Redesigning a minibinder for a bacterial acyltransferase

The target was an acyltransferase from Thiohalomonas denitrificans.

Target sequence: MAYTDYTLGEHRELIGFGTADENRQIARSLAEQARRTIHIFTTDLDPAVFNQADFIEAIARMARSHSRARVTVLVQDSARAVNRGHRLVELARRLSSRVEIRKPVAEYSDLKETFMVADGRGYFHRIRPDRYEGQARFHDPLQCREYVHRFDEIWQRSHGDRELRRVHL

Starting minibinder: MKTLKEKYEDLEERLDELFDKFDNEEITIDEFEAEYEKLDDRLFDLGMAGKPSEEDLFEKFHQKFWDVLLDAGDIDDAR

Predicted starting complex, target first:
Amino acid sequence: MAYTDYTLGEHRELIGFGTADENRQIARSLAEQARRTIHIFTTDLDPAVFNQADFIEAIARMARSHSRARVTVLVQDSARAVNRGHRLVELARRLSSRVEIRKPVAEYSDLKETFMVADGRGYFHRIRPDRYEGQARFHDPLQCREYVHRFDEIWQRSHGDRELRRVHL
Amino acid sequence: MKTLKEKYEDLEERLDELFDKFDNEEITIDEFEAEYEKLDDRLFDLGMAGKPSEEDLFEKFHQKFWDVLLDAGDIDDAR
Repeated sequence: MAYTDYTLGEHRELIGFGTADENRQIARSLAEQARRTIHIFTTDLDPAVFNQADFIEAIARMARSHSRARVTVLVQDSARAVNRGHRLVELARRLSSRVEIRKPVAEYSDLKETFMVADGRGYFHRIRPDRYEGQARFHDPLQCREYVHRFDEIWQRSHGDRELRRVHL
Repeated sequence: MKTLKEKYEDLEERLDELFDKFDNEEITIDEFEAEYEKLDDRLFDLGMAGKPSEEDLFEKFHQKFWDVLLDAGDIDDAR
């Protein structure tokens, strides 16, 4: 399912999902419709979701479309992305004023969920890093506000990931 | 005592005044966004405190806030 019938900022339907492909298509659809902000909290930048060409193209287009557009990413474990390469990491290097990746401080290391919020209006969320089951809504500003506030609390205490700076070069 | 609707209308008035200052170049985009965020926080406090039957009221003013933010960004990009 491509989720092209869901409009960011309009559709309040709760969407249950359970496959990597569903995760990928929801993430892509949210990114394609975002205009100002994207927040991503995740364990390892799951390549099946976040290292897909159409997803990266949507992120890049949004980040370039507006001078105040921002994409912020918190990654608990960057080792996989560093060892195998990851298009989002490469994009953050090229567009560092618009796309930034940080690692949470150790006291947040138990948070293994993944969520993505677009424009503070739509989101997807999954609880476990080893499962693809989760929920999404293309319009739930109140719930999104809670995710973004939690993200921002962690973000303020986070810094650039040293492993991401050690790329093979 | 102000009704919930009147509380939202007060926030909208403050938002409109803030936008006018930005549009008239009395404040920068950074100053606009900082004050916008404070008003937006109050908007969401009202939304979170409201009853489910009041959700349409929150949505009306949330959409206005969003539209104003986008307009300010478009103006800033054109400058």

All structures and outcomes here were predicted by computer, and none was confirmed by experiment.

1. The first design combined F58→M, H62→Y and W66→E in the binder's third helix. F58 and H62 had rested on the target's P141, F58 also on L142, and W66 on its R36, D119 and R121. The mutations were expected to weaken binding greatly. No reliable binding arrangement emerged, perhaps because two aromatic packing surfaces were lost together.

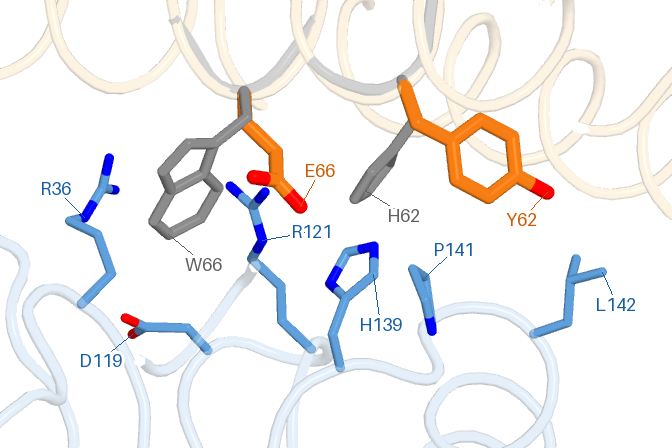
H62→Y and W66→E overlaid on the parent's pose, with old side chains gray, new ones orange and target residues, including R36, R121 and P141, blue. Here and below, any dashes link polar atoms that lie close in one sampled model; the discussion ignores those that don't recur across predictions.

2. Next came F44→W, E59→N and G73→D. F44 had touched the target's P141, L142 and R145, E59 its R12 and H139, and the G73 backbone its H66. With these introduced, the predicted verdict was severe impairment. The binder docked differently, with W44 on the target's R36 and T37, N59 without a steady partner, and D73 near the target's like-charged E146.

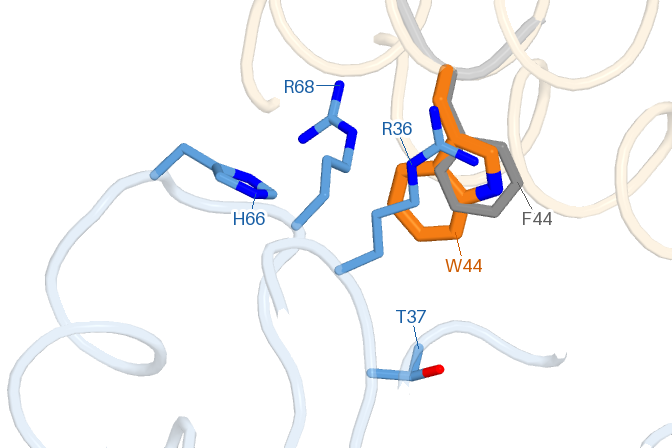
F44→W near the target's R36, T37, H66 and R68, with the parent overlaid on the variant's pose.

3. Q63→Y replaced a third-helix glutamine that hydrogen-bonded to the target's R121. Its computed effect was strongly unfavorable for binding. The binder could no longer be placed with confidence, suggesting that a bulky ring could not stand in for the slim, flexible amide.

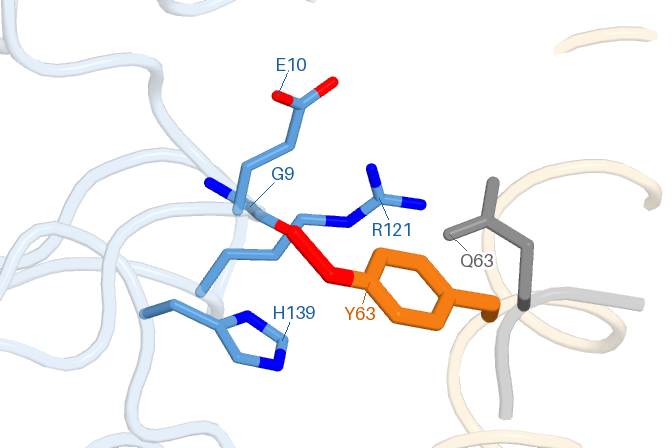
Q63→Y beside the target's G9, E10, R121 and H139.

4. F44→L shrank the second-helix residue lying against the target's P141, L142 and R145. The predicted effect was stronger binding, and this became the parent sequence. Leucine still touched L142 and R145, whose salt bridge with the binder's D40 gave way to one with D45. The smaller hydrophobic side chain may have let the helix settle more comfortably.

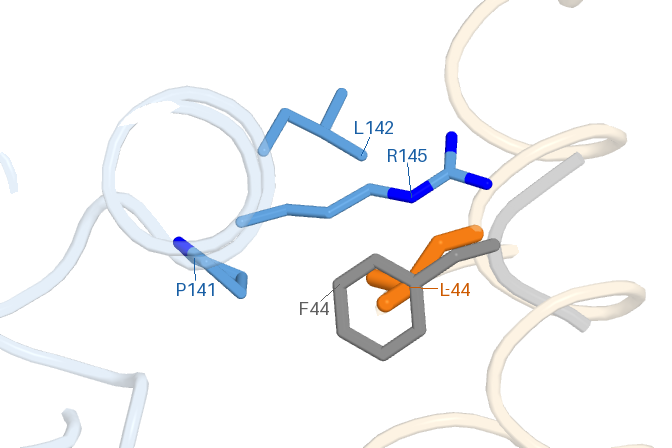
F44→L with the target's P141, L142 and R145.

5. L44→I, D45→S and M48→L altered neighbors on the second helix. L44 had touched the target's L142 and R145, D45 had paired with R145, and M48 had leaned on L142. The trio was expected to weaken binding sharply. Both hydrophobic replacements kept their partners, but serine made no lasting contact, so the missing salt bridge was a plausible cause.

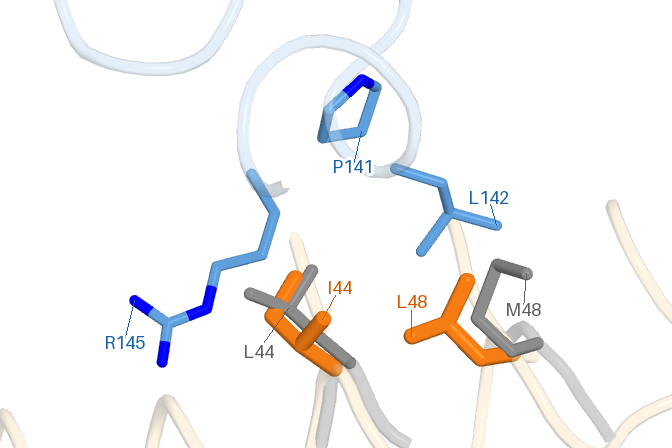
L44→I and M48→L facing the target's P141, L142 and R145.

6. M48→K put a charged residue where methionine had touched the target's L142. With lysine introduced, the modelled verdict was improved binding, and it joined L44 in the parent sequence. K48 kept that contact, while L44 gained one with the target's P141. Lysine's carbon chain probably supplied the packing, and its charge may have suited the target's nearby E146, although no salt bridge appeared.

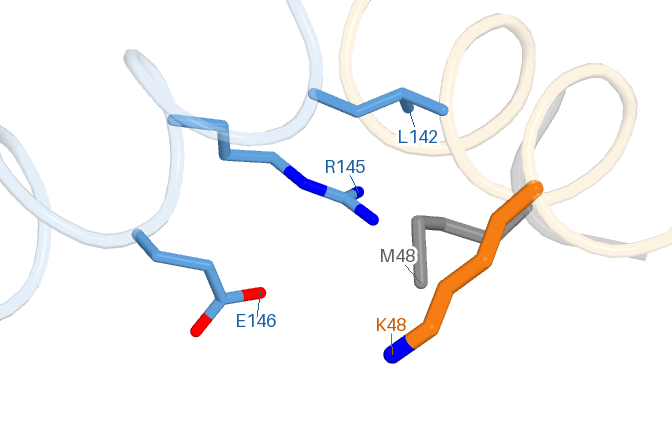
M48→K near the target's L142, R145 and E146.

7. E33→D shortened a second-helix acid that formed a salt bridge with the target's R68. The computed effect was unfavorable for binding. The bridge survived, so the contacts offered no clear explanation, though glutamate's extra reach may have allowed better geometry.

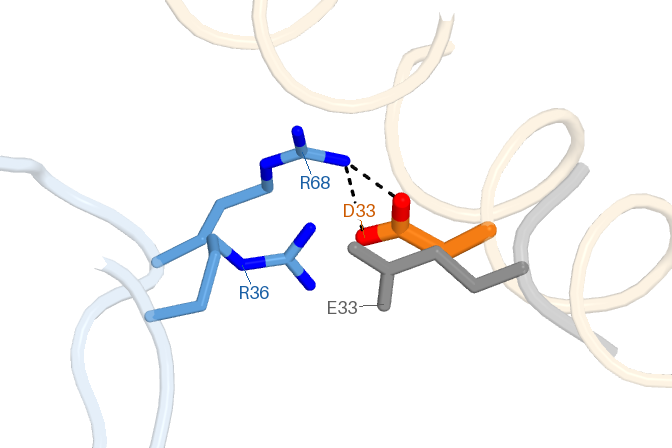
E33→D with the target's R36 and R68.

8. G73→D, now alone, replaced the third-helix glycine whose backbone hydrogen-bonded to the target's H66. Predicted binding got neither stronger nor weaker, and the parent sequence stayed. D73 gained a salt bridge to the target's R36 while the binder's D74 lost its own, one of several exchanges that apparently cancelled out.

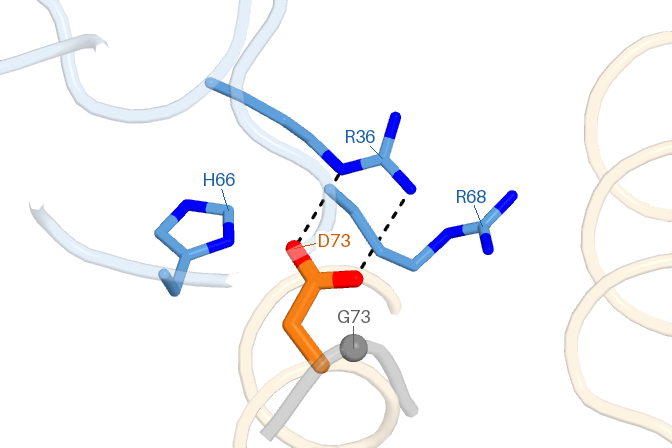
G73→D near the target's R36, H66 and R68.

9. This design carried D40→M, D56→E and E59→Y. D40 had no stable partner on the target, D56 grazed its R12, and E59 held a salt bridge to R12 and a hydrogen bond to H139. The set was expected to weaken binding greatly. No dependable complex emerged, leaving no contacts to show which mutation was responsible.

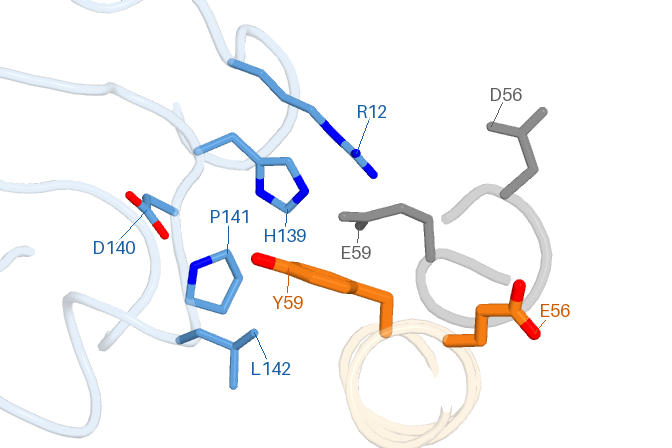
E59→Y and D56→E by the target's R12, H139 and P141.

10. D76→Q removed a charge near the end of the third helix, where aspartate only brushed the target's S67 and R68. With glutamine in place, the predicted verdict was essentially no change, and the mutation was not kept. Q76 still only skimmed S67, suggesting a peripheral position.

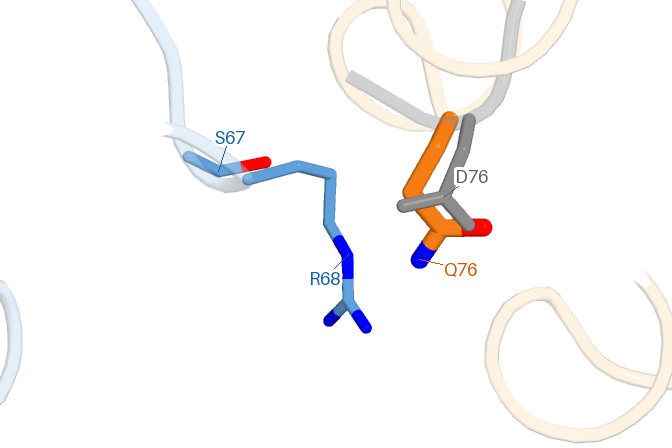
D76→Q beside the target's S67 and R68.

11. K48→V, E59→M and D74→E came together. K48 had contacted the target's L142, E59 its R12 and H139, and D74 its R36 and H66. The modelled effect was highly unfavorable for binding. The binder's placement became uncertain, and losing the E59 salt bridge or the reach of K48 could have contributed.

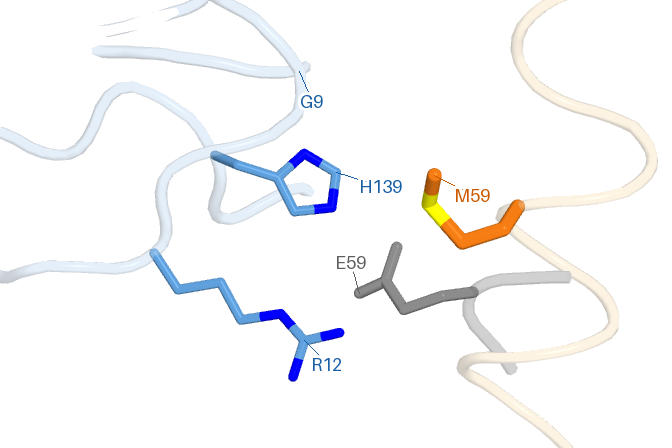
E59→M overlaid on the parent's pose, with the target's G9, R12 and H139.

12. E55→M replaced a third-helix glutamate that lay against the target's R12 and paired with its charge. The expected result was neither stronger nor weaker binding, so E55 stayed. Methionine made only glancing contact with the target's R12 and L142. The salt bridge seemed dispensable, possibly because the binder's E59 also engaged R12.

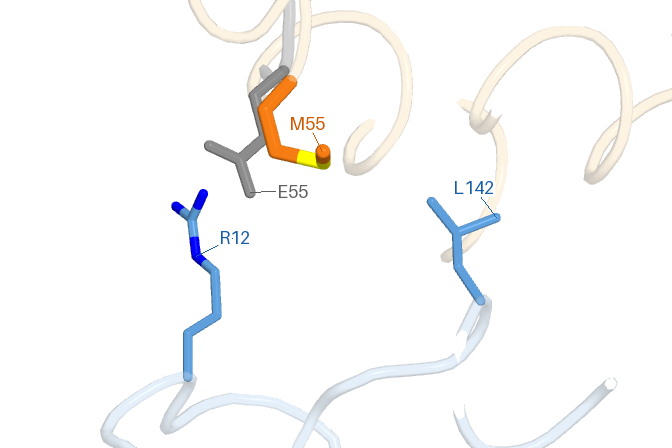
E55→M with the target's R12 and L142.

13. I29→E, E55→V and F58→I spanned both binding helices. I29 had rested on the target's R68, E55 had paired with its R12, and F58 had lightly touched its P141. The mutations were expected to weaken binding severely, and no trustworthy pose was found. Since the E55 charge had been expendable, likelier causes were lost packing or the poor fit of beta-branched valine and isoleucine in a helix.

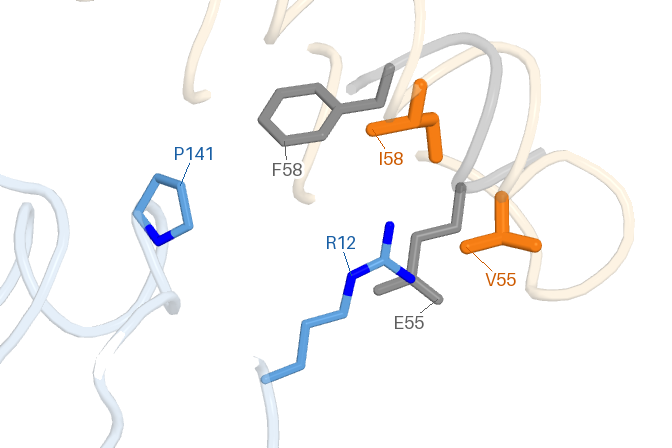
E55→V and F58→I overlaid on the parent's pose, near the target's R12 and P141.

14. E33→K, D41→T and K48→R changed the second helix, where E33 and D41 had formed salt bridges with the target's R68 and R145, respectively, and K48 had touched its L142. With all three introduced, the computed verdict was major impairment. The binder found no convincing placement. Removing two acids and adding a positive charge probably clashed with this arginine-rich surface.

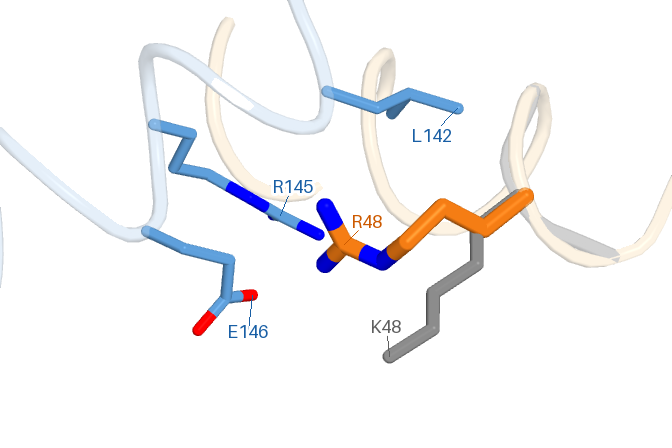
K48→R overlaid on the parent's pose, with the target's L142, R145 and E146.

15. D30→F, L44→A and D56→E followed. D30 had paired with the target's R68, L44 had covered its P141, L142 and R145, and D56 had just reached its R12. The predicted effect was very unfavorable for binding. The complex was too uncertain to read, though losing a salt bridge and most of a hydrophobic side chain could explain the drop.

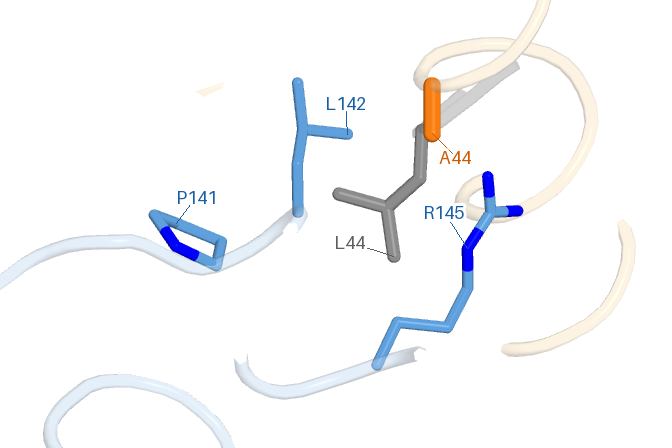
L44→A overlaid on the parent's pose, by the target's P141, L142 and R145.

16. L44→W alone enlarged the residue nestled against the target's P141, L142 and R145. The modelled effect was much weaker binding. Tryptophan touched the same residues, but the binder lost the D45 salt bridge and D41 backbone hydrogen bond to R145, along with I29's contact with the target's R68. The large ring likely displaced the helix, consistent with leucine also outperforming phenylalanine.

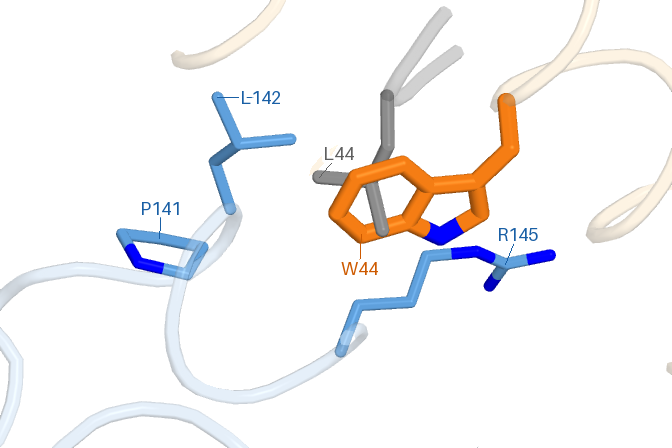
L44→W against the target's P141, L142 and R145.

17. D56→E, E59→Y and L70→M all lay in the third helix. D56 had grazed the target's R12, E59 had bonded to its R12 and H139, and L70 had touched its R35 and R36. The combination was expected to improve binding and was kept. E56 now formed a salt bridge to R12, Y59 lay across the target's R12, H139 and P141, and M70 retained R35. The longer acid may have taken over charge pairing while tyrosine added packing. Design 9 shared two of these mutations, so D40→M may have hurt there, L70→M may have helped here, or both.

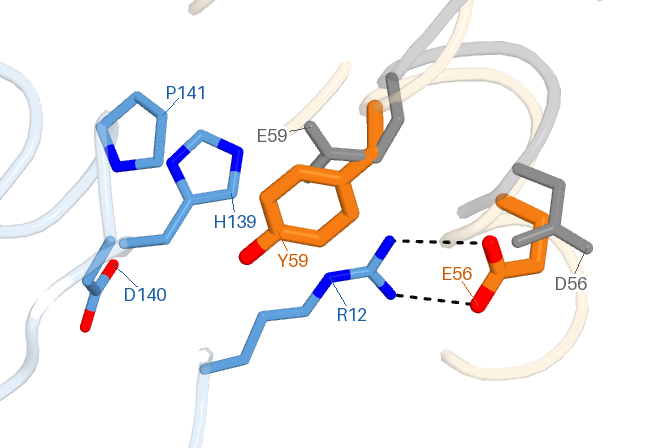
E59→Y and D56→E with the target's R12, H139, D140 and P141.

Design 17 was the best overall, with a confidently modelled interface and far better predicted binding than the start. It carried F44→L, M48→K, D56→E, E59→Y and L70→M.

Final sequence: MKTLKEKYEDLEERLDELFDKFDNEEITIDEFEAEYEKLDDRLLDLGKAGKPSEEELFYKFHQKFWDVLMDAGDIDDAR

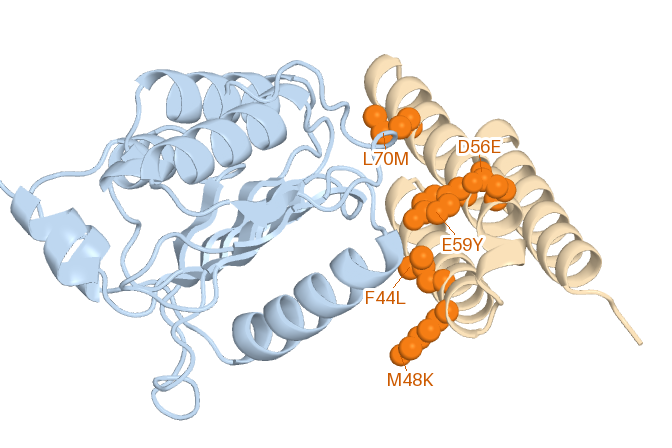
The whole final complex, with the target pale blue, the binder pale orange and side chains that differ from the start as orange spheres.

The predictions favored a binder that packed around the target's P141 and L142 and offered acids to the surrounding arginines. On the binder's second helix, that meant a medium-sized leucine at 44 and lysine at 48, with D41 and D45 facing the target's R145, and D30 and E33 facing its R68. Glutamate did better than aspartate at 33.

On the third helix, they favored Q63 for its hydrogen bond to the target's R121, and E56, Y59 and M70 as a set. The best design also kept the rings of F58 and H62 on the target's P141, and W66 on its D119 and R121, though none was tested alone. Binder positions 55, 73 and 76 each tolerated a substitution without gain.

The clearest things to avoid were large aromatics at binder position 44 and tyrosine at 63. Stripping acids from the second helix also accompanied large predicted losses, although always alongside other mutations.